# A nanobody against holo-[acyl-carrier-protein] synthase

A histidine stands out on this site of bacterial holo-[acyl-carrier-protein] synthase. It lies on a helix between a lysine and an arginine, with a strongly acidic helix nearby. Our binder is a 114-residue nanobody, numbered sequentially rather than by an antibody scheme. All structures and binding outcomes here are computed predictions, not measurements.

Target: MEIFVGNDIIEVSRIANLIENVKFLHRVFSDAEIEYCEDKANKAQNYAARFAAKEAVFKALSSKLESNYSINWKDISIEKDDNGRPIIVLYNHSEIFDNYRFDVSLSHVSDYAVANVVMYSKN

Starting nanobody: QVQLVESGGGLVQAEGSLRLSCLVSGDISSYYLMGWYRQAPGKQREFVARINNEDITGYADSVRGRFTISKDNSKKTLYLQMGSLQPEDTAVYYCRLIQRGSYWGQGTQVTVSS

Initially, the binder's CDR1 sets Tyr31 against target Lys23, His26 and Arg27, and Leu33 against Asp31 and Ile34. In CDR2, Arg50 forms a salt bridge with target Glu35, and Asn52 hydrogen-bonds to Asp31. In CDR3, Arg96 pairs with target Asp39, Ile98 rests on Ile34 and Glu38, and Gln99 and Arg100 reach His26 and Glu20. Note that Asp31 always means the target's residue. Each design is compared with the parent, the best design so far.

## CDR3 and CDR1 around the histidine helix

Against the target, Q99L makes for an essentially unchanged binder in the prediction. Gln99 hydrogen-bonds through its backbone to target His26. Leucine loses that bond but settles against target Ile34 and Glu38, a trade that seems to come out even. The parent stays.

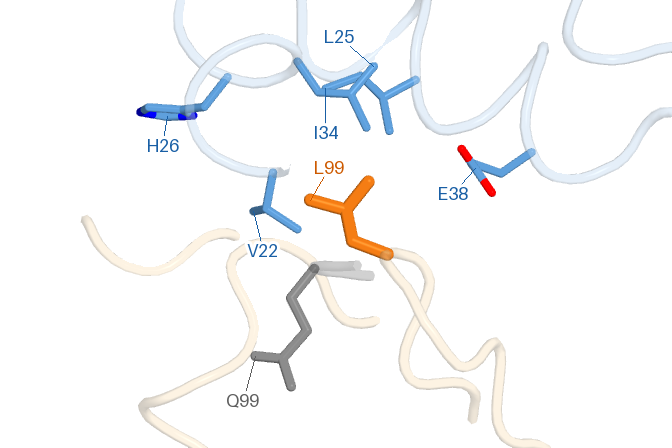
Q99L near target His26, Ile34 and Glu38, with the old side chain gray, the new one orange and target residues blue. Each close-up shows one of several predicted models, with close polar atoms joined by dashes; the discussion ignores those that don't recur across predictions.

S30D is predicted to be unfavorable. Neither residue at this CDR1 position holds a steady target contact, but binder Tyr31 loses target Lys23 and His26, and Gln99 loses its hydrogen bond. The aspartate may act indirectly, by disturbing the loop.

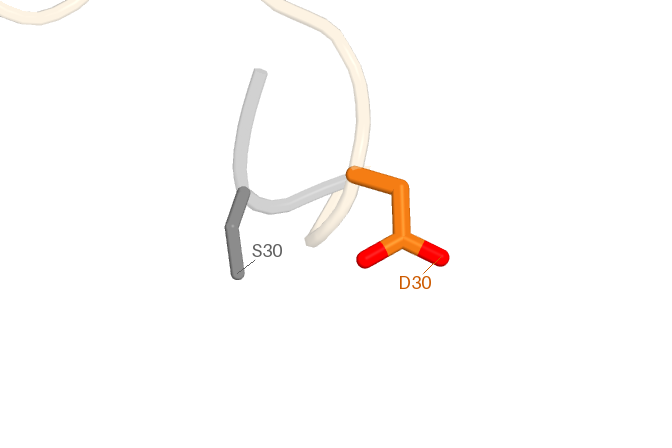
S30D, with the old binder laid onto the new pose and no target residue close enough to draw.

For S29P, predicted binding is about steady, and the mutation is not kept. Ser29 in CDR1 only grazes target Val22, and proline makes no lasting contact. Binder Arg100 also loses its hydrogen bond to the target Glu20 backbone, apparently at little cost.

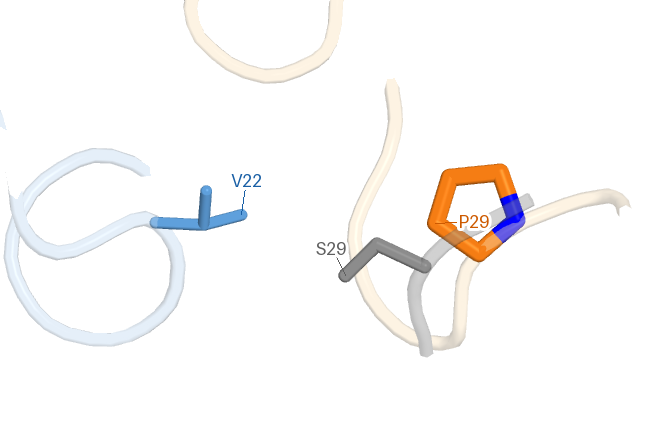
S29P beside target Val22.

Taken alone, the Q99M variant is expected to bind less tightly than the parent. Like leucine, methionine gives up the backbone bond to target His26, but it finds no steady contact in return. That lack of compensation may separate the two outcomes.

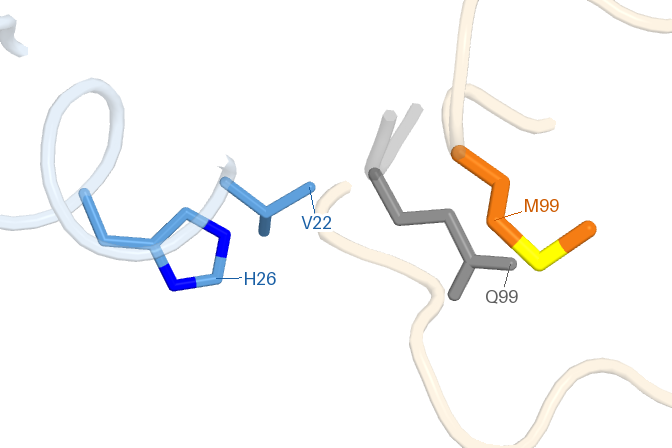
Q99M near target Val22 and His26.

## The acidic helix and its flanks

When it comes to N52R/I56A, modelled binding gets worse. Arginine replaces the hydrogen bond from Asn52 to target Asp31 with a salt bridge, but brings a positive charge close to target Lys74. Alanine removes the light touch of Ile56, also in CDR2, on Asp31. Repulsion is a plausible cause, though the two mutations cannot be separated.

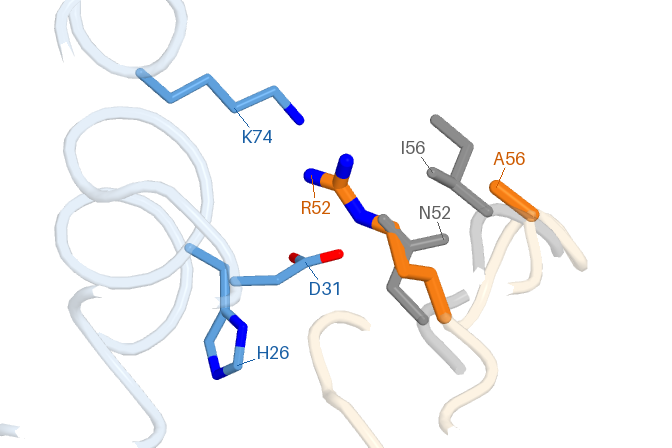
N52R/I56A with target His26, Asp31 and Lys74.

R50Y/I98M makes for a far worse predicted binder, with no reliable placement on the target. In the parent, Arg50 lies against target Asp31 and Ala32 and pairs with Glu35, while Ile98 covers Ile34 and Glu38. Tyrosine cannot form that salt bridge, but methionine may share the blame.

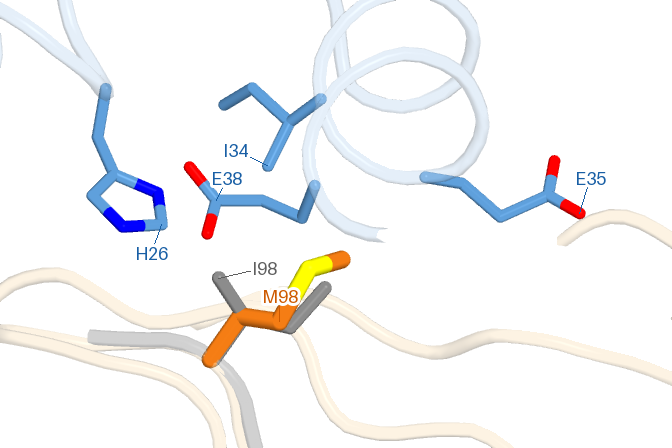
I98M, with the variant laid onto the earlier design's pose, near target His26, Ile34, Glu35 and Glu38.

Y31S comes out unfavorable in the prediction. The tyrosine lies across target Lys23, His26 and Arg27, whereas serine keeps no steady contact and is probably too short to reach them. The bond from binder Arg100 to target Glu20 also disappears.

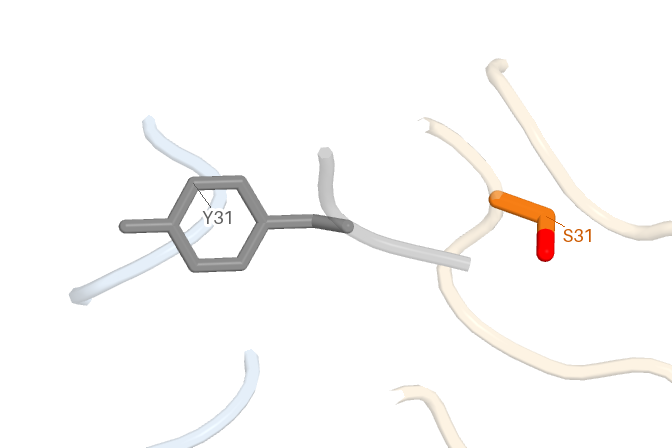
Y31S, with the old binder laid onto the new pose and no target residue within drawing range.

For I98Y, computed binding is lower. Tyrosine keeps the isoleucine's contacts with target Ile34 and Glu38 and adds Glu35. However, binder Gln99 and Arg100 lose their hydrogen bonds, and framework Tyr37 leaves Glu35. The bulky ring seems to gain its contact by displacing its neighbors.

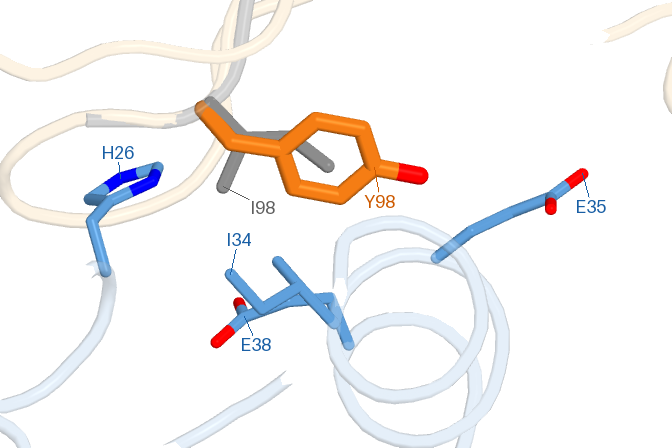
I98Y among target His26, Ile34, Glu35 and Glu38.

Taken alone, the L33V variant is predicted to bind far less tightly than the parent, and its position on the target becomes uncertain. Leu33 rests against target Asp31 and Ile34. Valine is equally nonpolar but a carbon smaller, so it may leave this central spot underfilled.

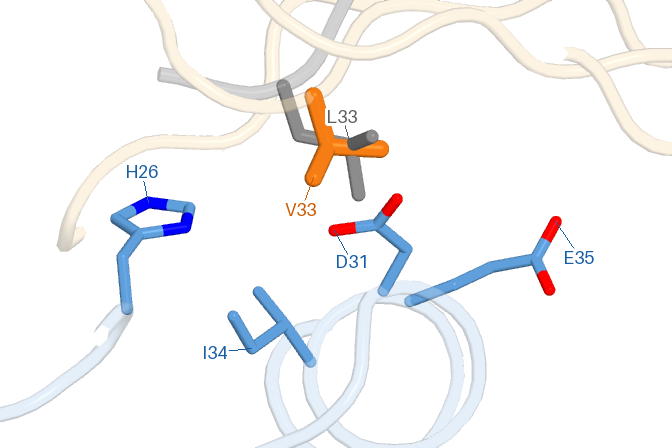
L33V with target His26, Asp31, Ile34 and Glu35.

With L33I/R100T, predicted binding gets better, and this design becomes the parent. Ile33 keeps the leucine's contacts with target Asp31 and Ile34 and also reaches His26. In CDR3, Thr100 rests against target Glu20, where arginine had hydrogen-bonded to the backbone. Either the reshaped packing or the removal of a positive charge near the basic helix could help; this design cannot tell us which.

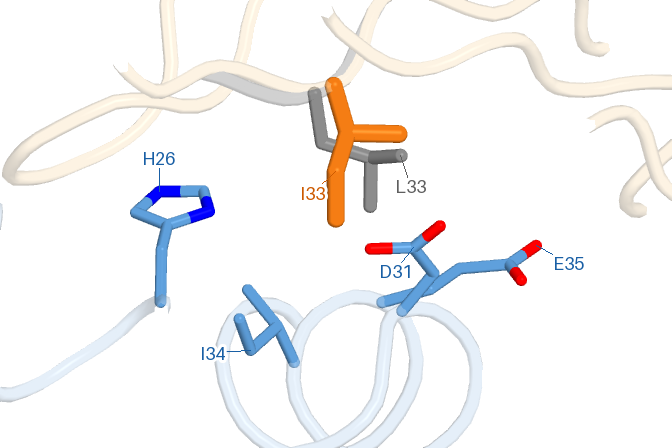
L33I with target His26, Asp31, Ile34 and Glu35.

Against the target, I98D makes for a much worse binder in the prediction, which finds no dependable complex. In the new parent, Ile98 only brushes target His26, Ile34, Glu35 and Glu38. Aspartate would put a negative charge beside those glutamates, so even a lightly engaged position can plausibly do harm through repulsion.

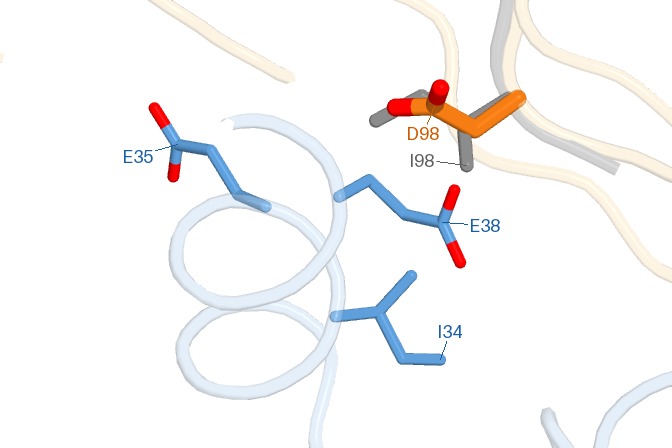
I98D, with the variant laid onto the earlier design's pose, near target Ile34, Glu35 and Glu38.

R50W is predicted to be strongly unfavorable, again without a trustworthy pose. Tryptophan removes the salt bridge to target Glu35 and puts a rigid ring where the flexible arginine lay against Asp31 and Ala32. This time the mutation stands alone, so we can infer that Arg50 matters, through charge, shape or both.

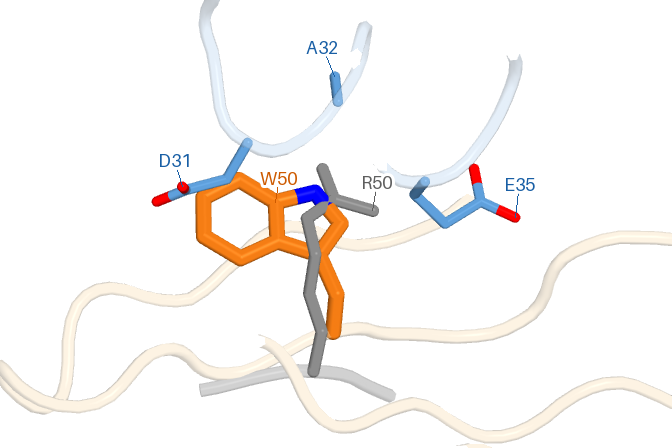
R50W near target Asp31, Ala32 and Glu35.

## CDR1 and CDR2 between the basic and acidic patches

For Y31V/N52K, modelled binding is far lower. Val31 keeps target His26 but loses Lys23. Lys52, like the earlier arginine, trades the hydrogen bond to target Asp31 for a salt bridge and sits near the like-charged Lys74. Binder framework residues Tyr37 and Phe47 also leave target Glu35. Either mutation could be responsible.

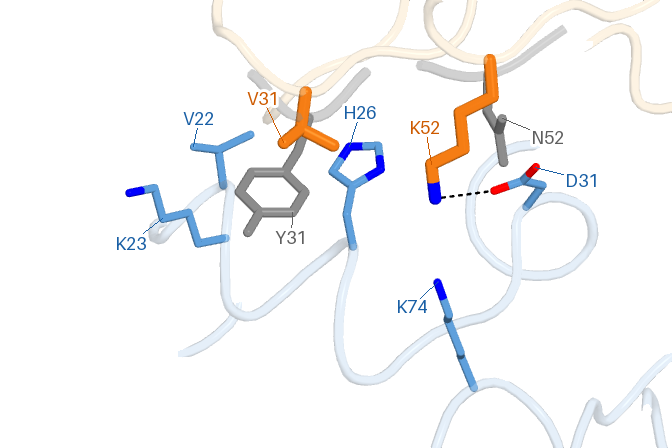
Y31V/N52K with target Val22, Lys23, His26, Asp31 and Lys74.

Taken alone, the Y31E variant is expected to bind more tightly than the parent, and it takes over that role. Glutamate keeps the tyrosine's contacts with target Lys23 and His26 and adds a salt bridge to Arg27. It seems to offer both reach and a charge suited to this basic patch. Binder Ile98 also regains target Ile34, and Thr100 shifts from Glu20 to Val22.

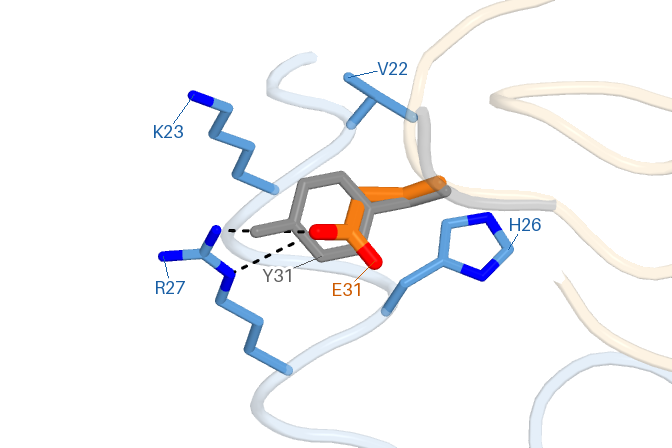
Y31E with target Val22, Lys23, His26 and Arg27.

When it comes to I33Y, computed binding gets worse. Tyrosine keeps target Asp31 but exchanges His26 and Ile34 for Glu35. New contacts from binder Arg50 and Ile98 do not make up the difference. Since valine also fared poorly, the position appears to need a medium-sized aliphatic side chain.

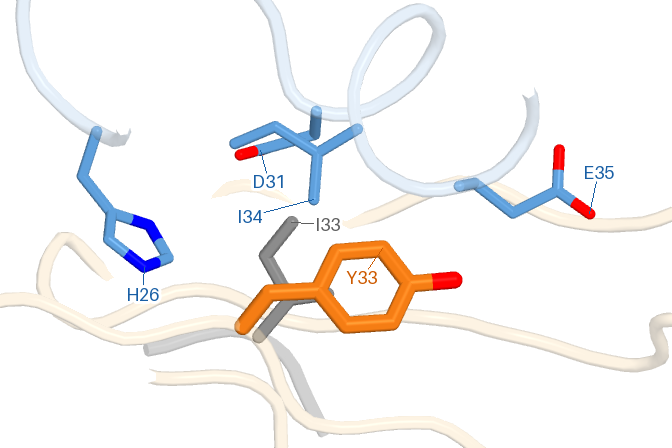
I33Y among target His26, Asp31, Ile34 and Glu35.

N52S makes for a far worse predicted binder. Asparagine both touches and hydrogen-bonds to target Asp31, while the shorter serine scarcely reaches it. No other contact changes noticeably, which points to this interaction as an anchor.

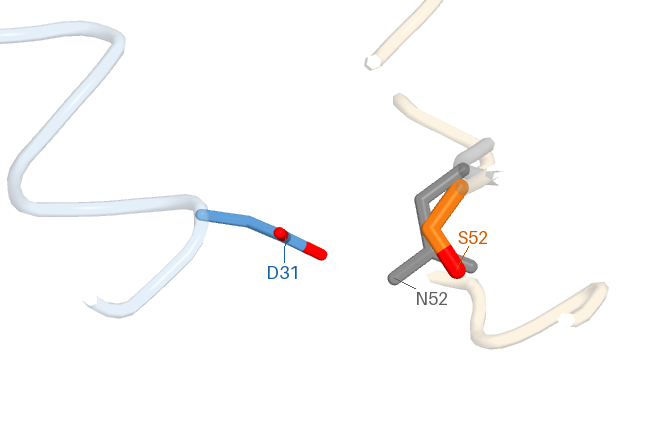
N52S beside target Asp31.

I33L has little predicted effect, so the parent keeps isoleucine. Leucine holds target Asp31 and Ile34 and lets go of His26, while binder Arg50, Arg96 and Ile98 pick up contacts along the acidic helix. This reversal hints that R100T supplied the earlier gain, although the comparison is now made with Glu31 present.

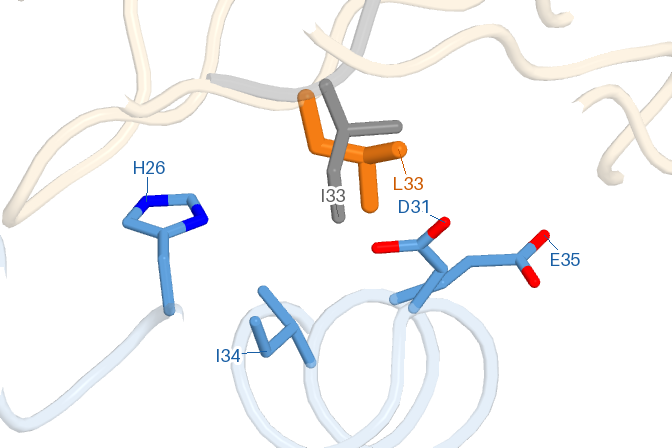
I33L with target His26, Asp31, Ile34 and Glu35.

For Y32K, predicted binding is lower. Both side chains at this CDR1 position merely skim target His26, and binder Ile98 even gains a contact with Glu38. The contacts do not explain the decline, though a positive charge near the basic helix may be unwelcome.

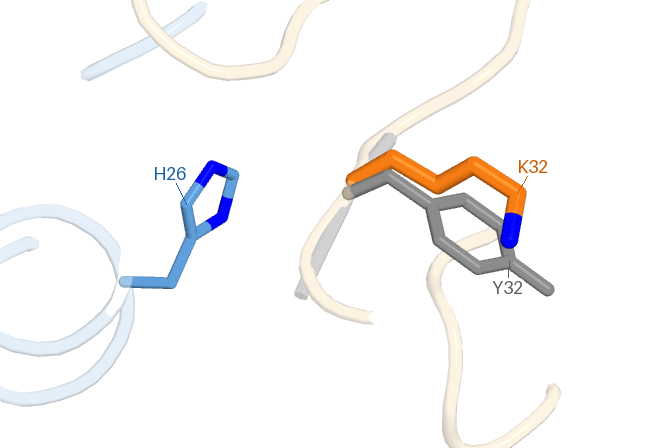
Y32K beside target His26.

Taken alone, the N53Y variant is expected to bind more tightly than the parent, and it is carried forward. Asn53 in CDR2 has no steady target contact, whereas tyrosine lightly touches target His26, Arg27 and Lys74. Binder Ser29 also settles against target Val22. The ring may fill out the rim of the interface, but such faint contacts explain the gain only in part.

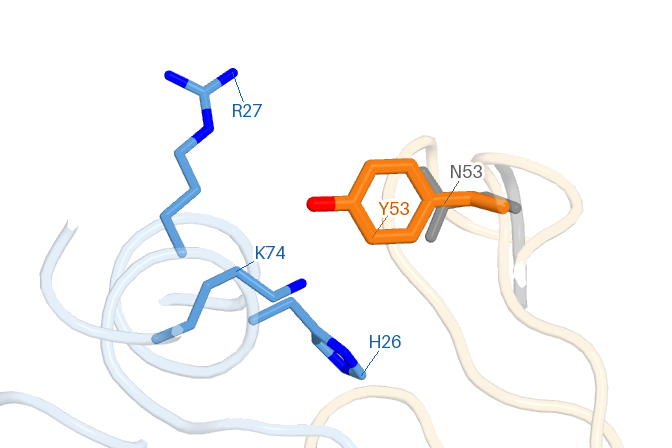
N53Y near target His26, Arg27 and Lys74.

## The whole interface

The best design overall carries Y31E/L33I/N53Y/R100T. It is predicted to bind far better than the starting nanobody, with a confidently modelled interface.

Final nanobody: QVQLVESGGGLVQAEGSLRLSCLVSGDISSEYIMGWYRQAPGKQREFVARINYEDITGYADSVRGRFTISKDNSKKTLYLQMGSLQPEDTAVYYCRLIQTGSYWGQGTQVTVSS

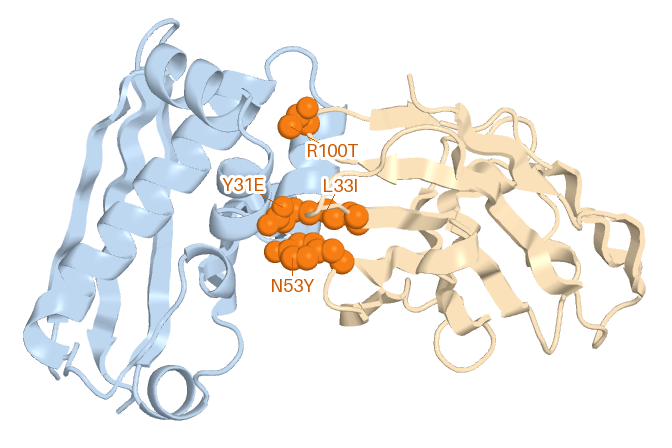
The final complex, with the target pale blue, the binder pale orange and the side chains that differ from the start as orange spheres.

The predictions favor a binder that matches the charge of each patch. Toward the target's acidic helix, they favor Arg50 paired with Glu35 and the neutral Asn52 hydrogen-bonded to Asp31. Toward the basic helix, they favor Glu31, long enough to lie against Lys23 and His26 and pair with Arg27. The final model also pairs binder Arg96 with target Asp39 and binder Glu54 with target Lys74, though neither position was varied.

Between the patches, the predictions favor isoleucine or leucine at binder position 33 and isoleucine at 98, both over target Ile34. At the rim, they favor Tyr53 and accommodate Thr100 against target Val22, with the Gln99 backbone bonded to His26.

They disfavor short side chains at binder positions 31 and 52, valine or tyrosine at 33, an aromatic ring in place of Arg50, and aspartate or tyrosine at 98. Asp30, Lys32 and Met99 also fare poorly. Positive residues at 52, tried only alongside other mutations, deserve caution, because pairing with target Asp31 also brings them close to Lys74.